Substitutions in an antibody Fv modelled against an HNH endonuclease from Mesorhizobium

An asparagine in a strand stands out in this site: it is a polar, uncharged residue with arginines close by in the sequence and a leucine and a cysteine just before it. The starting antibody already reaches it from three heavy-chain positions. The target is an HNH endonuclease from Mesorhizobium, or possibly one domain of it; enzymes of this family cut DNA. All structures here are modelled, and the effect of each substitution on binding is judged in silico from a model's scoring of the interface, with nothing measured.

Target sequence: MPDTGGRRKRGSEWKLSNAHEVRQLVRVQCGLCNVRRWYQPGDLKEIFGDIEAELVGSKMSCERCGKHEFMHVETQNPTARERQGIRVRRLAEIRVIRRVLWRDED

Starting antibody, VH then VL: VH: QVQLVQSGSEVKKPGASVTVSCKASGYTFTKHAIHWVRQAPGQGLEWIGWIDIDGGETNYGQKFEDRVSMTRETSISTAYMELRSLRSDDTAVYYCLTNILRGDEFEAYWGQGTLVTVSS VL: DIQMTQSPSTLSASVGDRVTITCRASQTIKKGLAWYQQKPGKAPNILIYKADTLINGVPARFSGGGSGTEFTLTISGLQPDDFATYYCQQFGGFHPTFGQGTKVEIK

HC and LC mark residues of the binder's heavy and light chains, numbered sequentially along each chain; residues without a prefix belong to the target. In the starting design, HC Ala33, HC His35 and HC Trp50 contact Asn34, with HC His35 forming a hydrogen bond. HC Asp52 forms a salt bridge with Arg64, HC Leu101 lies against Lys67, and HC Phe106 covers Leu32. On the light chain, LC Phe91 sits on Gly31 and Phe70, while LC Phe94 spreads over Arg27, Gln29, His72 and Glu74. LC Lys50 touches Phe70 but lies near Lys67, which carries the same charge. This design is the first reference.

The first mutant carries HC K31D + HC H32Y + LC F94V. Its predicted binding is reduced, and the reference stays in place. In the reference, HC Lys31 only grazes Arg64, HC His32 has no steady contact, and LC Phe94 combines its broad packing with a backbone hydrogen bond to Gln29. The model does not place the three new side chains reliably, so the contacts do not explain the drop, nor do they show which substitution matters.

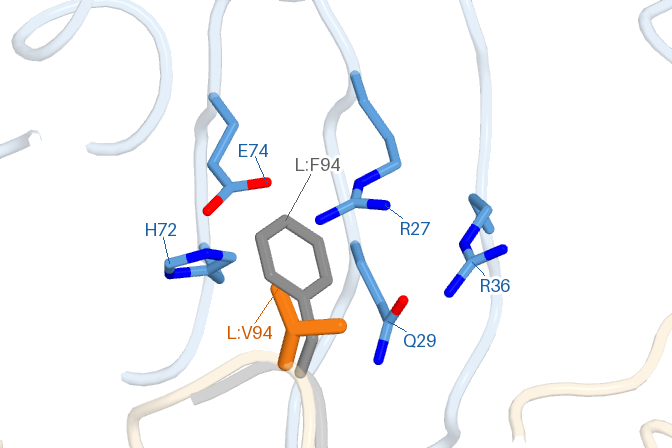
Close-up of LC F94V, with the old side chain in gray, the new one in orange and target residues Arg27, Gln29, Arg36, His72 and Glu74 in blue. Throughout, dashed lines are the polar contacts of just the one model drawn; the description keeps to bonds found in a majority of the models.

The next mutant combines HC A33P + LC F94V + LC P96Y. Predicted binding is essentially unchanged, so the reference is kept. HC Pro33 still packs against Asn34, as HC Ala33 does. LC Val94 makes only marginal contact where LC Phe94 packs broadly, and HC Trp50 loses Gln29. Against that, LC Tyr96 forms hydrogen bonds to Asn34 and to the backbone of Gly31, where LC Pro96 has no steady contact, and HC Glu57 gains a hydrogen bond to Trp38. The new polar contacts plausibly offset the thinner packing.

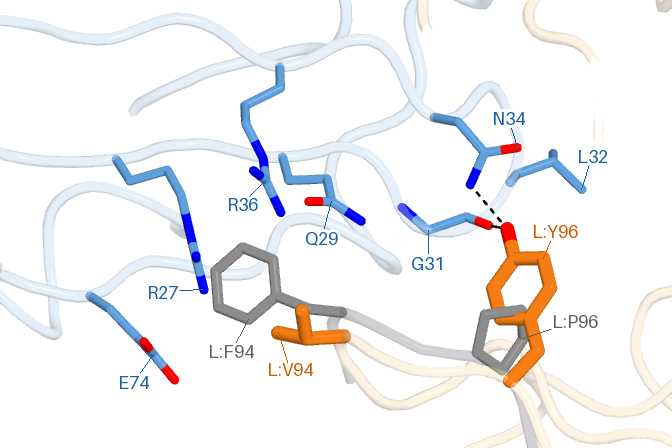
Close-up of LC F94V and LC P96Y, with target residues Arg27, Gln29, Gly31, Leu32, Asn34, Arg36 and Glu74.

Four light-chain substitutions follow together: LC T28I + LC G32A + LC K50H + LC G93K. This mutant comes out behind in the prediction and is set aside. LC Thr28 has no steady contact in the reference, LC Gly32 lies at the edge of Phe70, and LC Gly93 sits near Gln29 and His72. LC Lys50 packs against Phe70 despite the nearby charge of Lys67. None of the new side chains is placed with confidence. One possible reason for the loss is crowding, since two glycines, which have no side chain, gain one here.

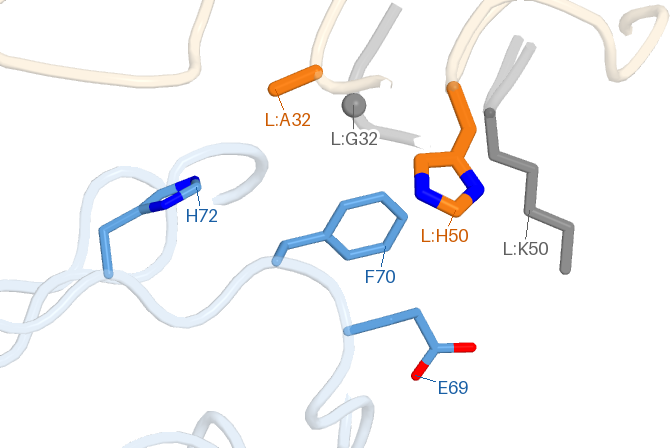
Close-up of LC K50H and LC G32A, with target residues Glu69, Phe70 and His72.

HC H32Y + LC F94V return in a mutant that adds HC L101G. It ranks lower than the reference, which again remains the starting design. HC Leu101 packs against Lys67 in the reference, and glycine has no side chain with which to do the same. Yet the modelled placement of all three new residues is uncertain, so the lower rank cannot be traced to that position or to either of the others.

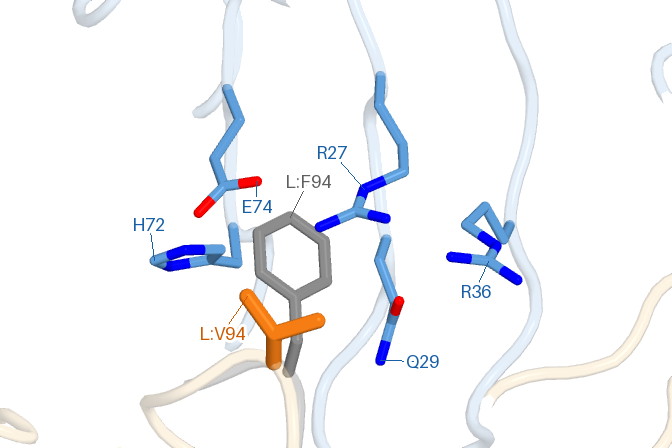
Close-up of LC F94V, with target residues Arg27, Gln29, Arg36, His72 and Glu74.

The next mutant is LC G32R + LC F91Y + LC G93D. Predicted binding is weaker, and the reference does not change. LC Phe91 packs against Gly31 and Phe70, an apolar contact to which tyrosine would bring a hydroxyl group. The two glycines lie beside Phe70 and His72 and both acquire charged side chains, of opposite sign. The new contacts cannot be read with confidence; crowding at the glycines is again a possible cause, but the three effects are not separated.

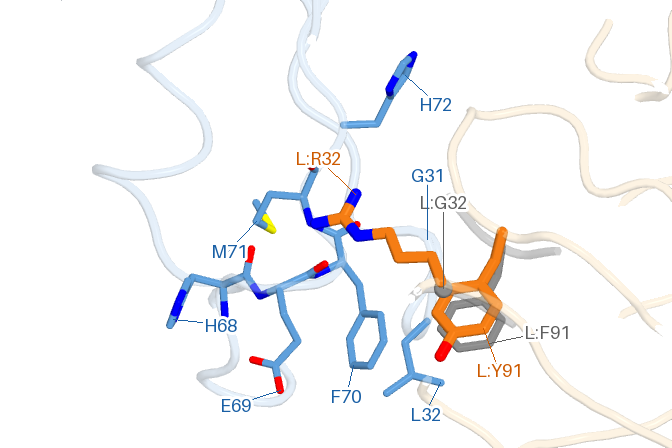
Close-up of LC F91Y and LC G32R, laid onto the earlier design's pose, with target residues Gly31, Leu32, His68, Glu69, Phe70, Met71 and His72.

HC H35T + HC F106Y + LC F94V come next. Predicted binding is improved, and this mutant becomes the reference. HC Thr35 keeps the hydrogen bond to Asn34 with a smaller side chain. HC Tyr106 touches Leu32 more lightly than HC Phe106 does, and LC Val94 gives up the wide packing of phenylalanine while its backbone still bonds to Gln29. Elsewhere, HC Trp50 gains a hydrogen bond to Asn34, HC Asp52 a salt bridge with Arg37, and HC Glu57 a hydrogen bond to Trp38. These added polar and charged contacts probably outweigh the lost packing, though no single substitution can claim the gain.

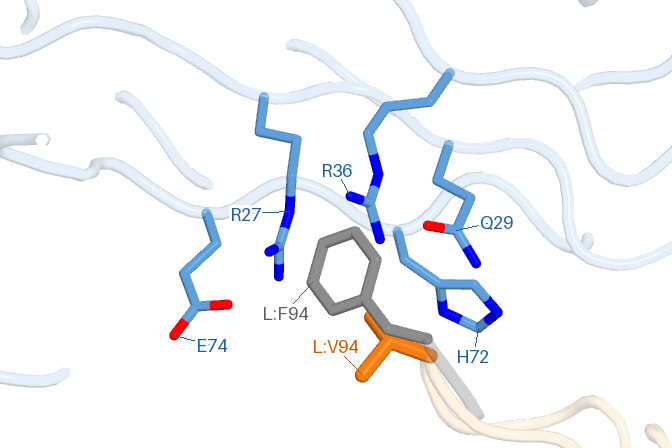
Close-up of LC F94V, with target residues Arg27, Gln29, Arg36, His72 and Glu74.

On this new reference, the next mutant introduces HC A33P + HC N59D + HC L101G. It ranks far higher in the prediction and is carried forward as the reference. HC Pro33 packs against Val35 as well as Asn34. HC Asn59 already bonds to Arg36 and packs on it; HC Asp59 keeps the packing and forms a salt bridge, a natural match between an acid and an arginine. HC Gly101 loses the packing on Cys65 and Lys67, while HC Lys31 and HC His32 now pack against Arg64. HC Trp50 exchanges its hydrogen bond to the Asn34 side chain for one to the Asn34 backbone and leaves Gln29, and HC Thr35 loses its bond to Asn34. The added charge pairing may contribute to the large gain, but the three substitutions are not tested apart.

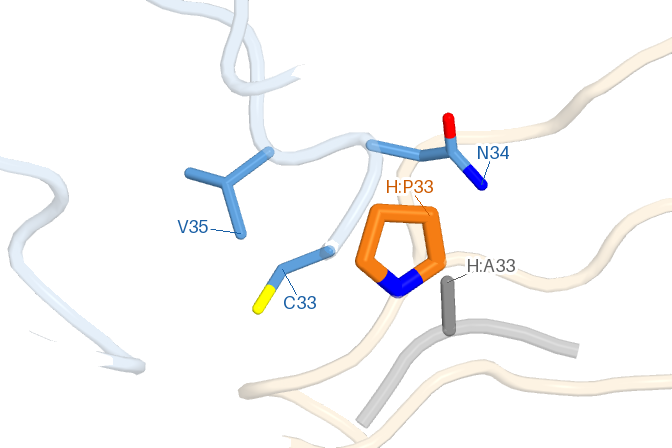
Close-up of HC A33P, with target residues Cys33, Asn34 and Val35.

HC K31D + HC W50Y + LC K31F make up the following mutant. It is computed to be strongly unfavorable, and the reference holds. Two of the local changes look helpful: HC Asp31 keeps the contacts of HC Lys31 with Arg64 and adds a salt bridge, and LC Phe31 packs against Phe70, which LC Lys31 only skirts. HC Tyr50 still packs on Asn34 and Arg36 and bonds to Arg36, but loses the hydrogen bond of HC Trp50 to the Asn34 backbone. LC Val94 also loses its packing on Gln29 and His72. The smaller ring of tyrosine may fill the space of tryptophan less well, although the data do not single it out.

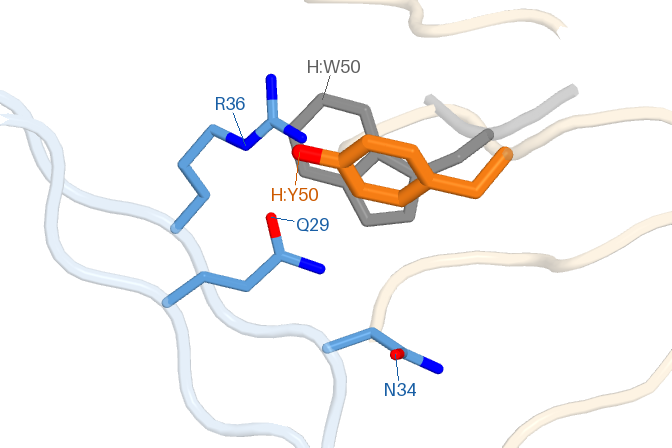
Close-up of HC W50Y, with target residues Gln29, Asn34 and Arg36.

The next mutant carries HC D54G + HC N99R + LC F91Y. Predicted binding is much weaker, so nothing is carried forward. HC Asp54 forms a salt bridge with Arg87 in the reference, and HC Gly54 makes no steady contact at all. HC Asn99 bonds to Asn34; HC Arg99 instead bonds to the backbone of Gly31 and packs on Leu32. LC Tyr91 keeps the packing of LC Phe91 on Gly31, Leu32 and Phe70 but loses its backbone hydrogen bond to His72. Losing an acid opposite an arginine is a likely part of the cost, with the other two changes as possible contributors.

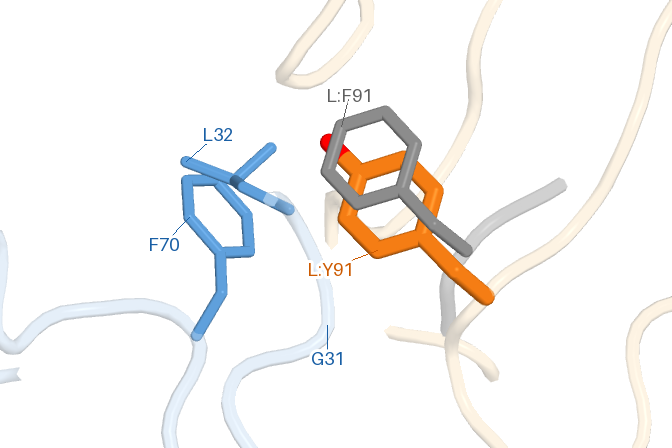
Close-up of LC F91Y, with target residues Gly31, Leu32 and Phe70.

HC G55D + HC E57Q + LC Y49L are then tried together. The mutant falls far behind in the prediction, and the reference is retained. HC Glu57 has a central role there: a salt bridge with Arg36, plus a hydrogen bond and packing on Trp38. HC Gly55 lies near Arg87, and LC Tyr49 packs against Leu32. The new side chains have no reliable placement. Glutamine is uncharged and cannot form the salt bridge, which may account for part of the loss.

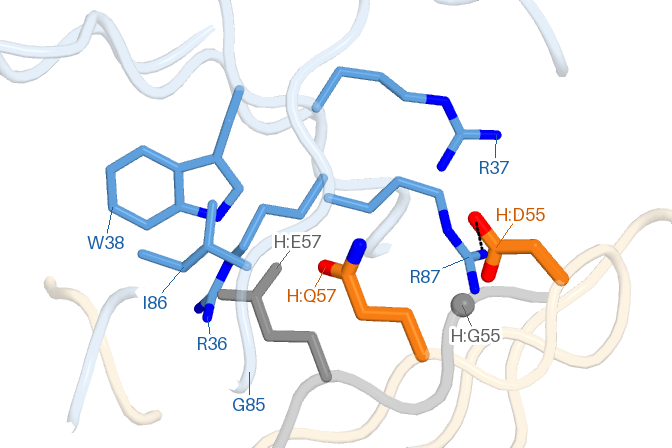
Close-up of HC E57Q and HC G55D, with target residues Arg36, Arg37, Trp38, Gly85, Ile86 and Arg87.

The same heavy-chain position changes again in HC E57S + LC K31Y + LC K50P. Predicted binding is greatly reduced, and the reference stands. Serine is both shorter than glutamate and uncharged, so the pairing with Arg36 is no longer available. LC Lys50 packs on Phe70 in the reference, and LC Lys31 lies at the edge of that ring. With no dependable placement for the new residues, the loss of charge at HC 57 is a reasonable but unproven explanation.

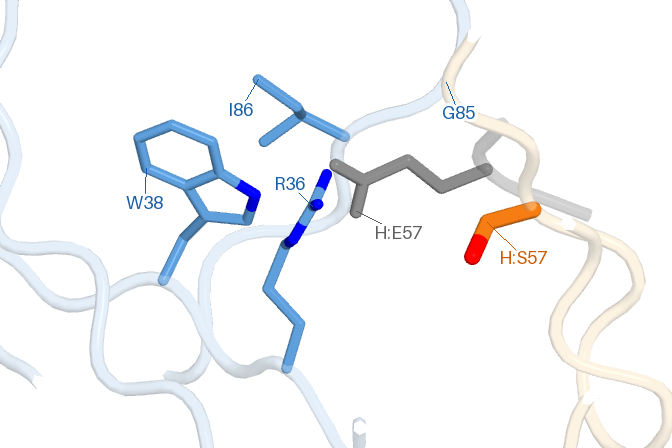
Close-up of HC E57S, with target residues Arg36, Trp38, Gly85 and Ile86.

HC G103Y + HC Y106R + LC F91H form the next mutant. It ranks lower, and the reference is unchanged. HC Gly103 gives up its backbone hydrogen bond to Lys67, and HC Tyr103 packs on Cys65 and Gly66. HC Arg106 keeps the hydrogen bond to the Leu32 backbone and the packing on Leu32 that HC Tyr106 provides. LC His91 still covers Leu32 and Phe70 but loses Gly31 and its backbone bond to His72, a bond that LC Gly92 now makes. HC Asn99 loses Asn34. Histidine is more polar than phenylalanine and may suit the apolar patch less well.

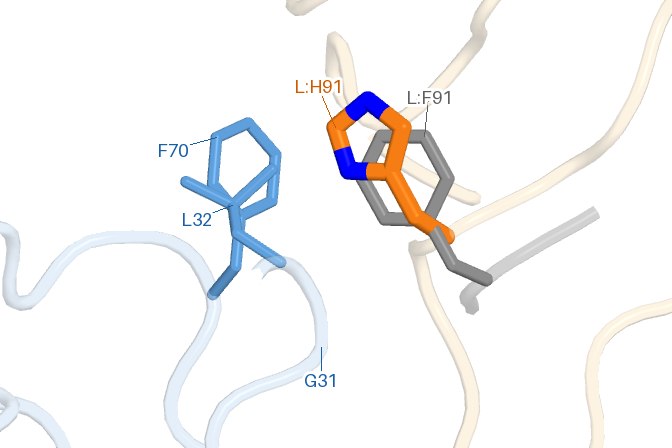
Close-up of LC F91H, with target residues Gly31, Leu32 and Phe70.

The mutant HC E57N + LC F91M + LC G92S is computed to be far less favorable than the reference, which remains in use. Asparagine, like glutamine and serine, cannot supply the negative charge that HC Glu57 offers to Arg36. LC Met91 is apolar but lacks the aromatic ring of LC Phe91, and LC Ser92 adds a side chain near His72. The missing charge is the simplest candidate cause, but the new contacts are not resolved and the three changes remain entangled.

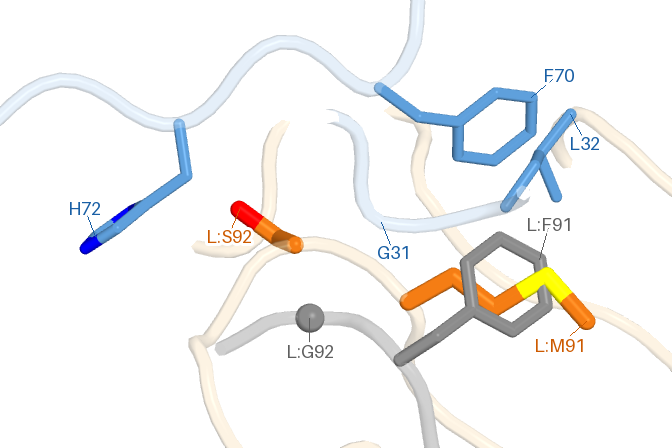
Close-up of LC F91M and LC G92S, with target residues Gly31, Leu32, Phe70 and His72.

HC T35N + HC G55P + HC G103L come next. Predicted binding is about the same, and the reference is kept. HC Asn35 stays as marginal to Asn34 as HC Thr35 is, while HC Pro55 gains packing on Arg87. HC Leu103 preserves the hydrogen bond to Lys67, presumably because the backbone makes it and the side chain is not needed.

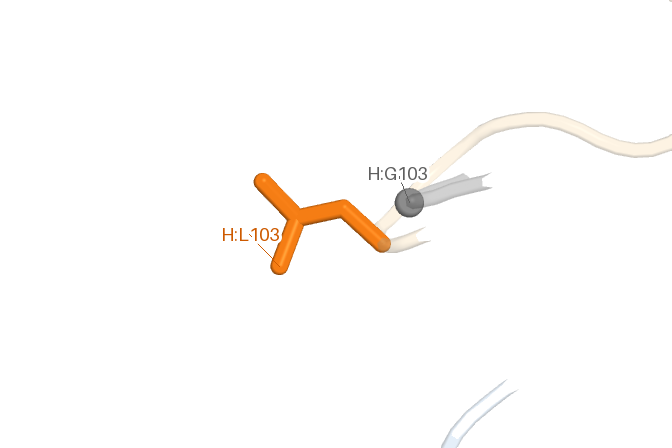
Close-up of HC G103L, where no target residue is close enough to be drawn.

The mutant HC D54E + LC Y49R + LC G93F comes out behind in the prediction and is not adopted. HC Glu54 keeps the negative charge but pairs with Arg37 instead of Arg87. LC Arg49 still packs on Leu32, and LC Phe93 remains peripheral to His72, as LC Gly93 is. HC Tyr106 gains contacts with Cys33, including a hydrogen bond to its backbone. Against this, HC His32 leaves Arg64, HC Asn99 loses its bond to Asn34, and HC Gly103 loses its bond to Lys67. The lost polar contacts may outweigh the new ones.

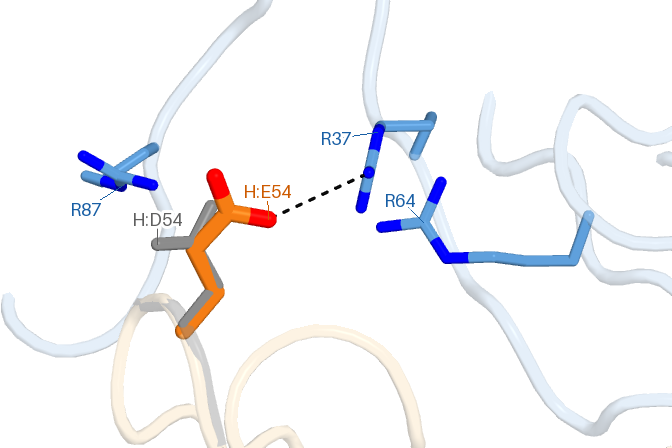
Close-up of HC D54E, with target residues Arg37, Arg64 and Arg87.

Four substitutions, HC K31D + HC H32Y + LC K50I + LC P96Y, form the next mutant. Predicted binding is improved, and it becomes the reference. HC Asp31 keeps the backbone bond and packing on Arg64 and adds a salt bridge. HC Tyr32 packs on Cys33 as well as Arg64. LC Ile50 covers both Leu32 and Phe70, where LC Lys50 reaches only Phe70. LC Tyr96 packs on Asn34 and forms hydrogen bonds to it and to the Gly31 backbone, and HC Thr35 regains its bond to Asn34. The one listed loss is the HC Gly103 bond to Lys67. Better-matched charge and apolar contacts offer a plausible reason, shared among the four.

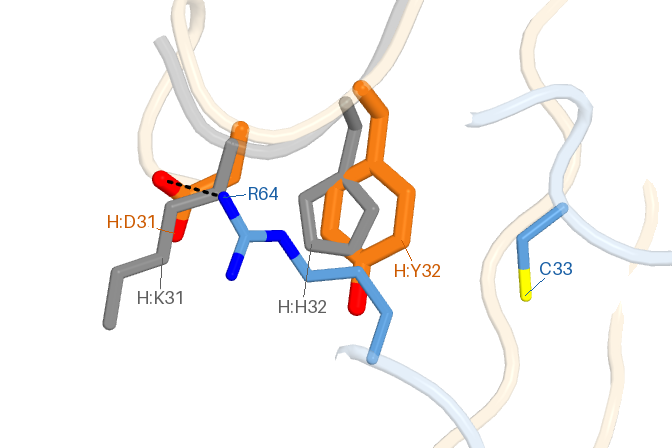
Close-up of HC K31D and HC H32Y, with target residues Cys33 and Arg64.

HC T35H + LC I50K + LC V94F restore three side chains of the starting design. Predicted binding is much weaker than that of the reference. HC His35 keeps the bond to Asn34 and adds packing, and LC Phe94 gains contacts with Val73 and Glu74 and a backbone bond to Gln29. LC Lys50, however, loses Leu32, HC Trp50 no longer packs on Asn34, and LC Tyr96 loses the Gly31 backbone. The larger side chains at HC 35 and LC 94 may disturb their neighbors, so a longer list of local contacts does not ensure a better rank.

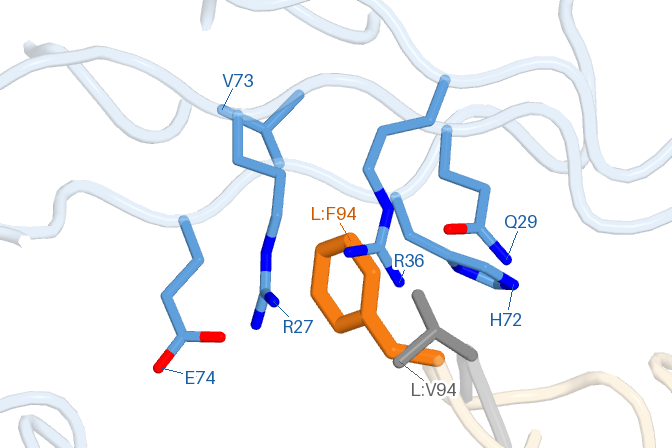
Close-up of LC V94F, with target residues Arg27, Gln29, Arg36, His72, Val73 and Glu74.

The best design overall is therefore the mutant with HC K31D + HC H32Y + LC K50I + LC P96Y, built on the two earlier gains. It ranks far higher in the prediction than the starting antibody.

Final design, VH then VL: VH: QVQLVQSGSEVKKPGASVTVSCKASGYTFTDYPITWVRQAPGQGLEWIGWIDIDGGETDYGQKFEDRVSMTRETSISTAYMELRSLRSDDTAVYYCLTNIGRGDEYEAYWGQGTLVTVSS VL: DIQMTQSPSTLSASVGDRVTITCRASQTIKKGLAWYQQKPGKAPNILIYIADTLINGVPARFSGGGSGTEFTLTISGLQPDDFATYYCQQFGGVHYTFGQGTKVEIK

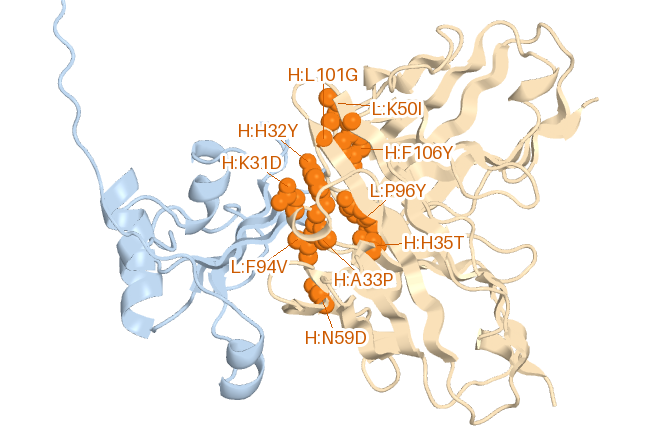
The whole final complex, with the target in pale blue, the binder in pale orange and the side chains that differ from the start as orange spheres.

What this target wants, as far as the predictions show, is first of all negative charge opposite its arginines. They favor HC Glu57 and HC Asp59 at Arg36, HC Asp54 at Arg87 and HC Asp31 at Arg64. Every neutral replacement of HC Glu57 belongs to a mutant that ranks far lower. HC Asp31 is less certain, since it also appears in two mutants that fall behind. Asn34 calls for modest polar groups and close packing: HC Thr35, HC Asn99 and LC Tyr96 bond to it, HC Pro33 packs on it, and HC Trp50 does both.

The patch formed by Leu32 and Phe70 favors apolar or aromatic side chains: LC Phe91, LC Ile50, LC Tyr49 and, on Leu32, HC Tyr106. Tyrosine, histidine and methionine at LC 91 all occur in mutants that rank lower. At LC 94 the predictions lean toward valine over phenylalanine, but only in some combinations. Side chains added at LC Gly32, LC Gly92 or LC Gly93 are best avoided, as is losing the acid at HC 57 or HC 54. Since the substitutions are always tested in groups, these remain preferences of the prediction, not separate effects.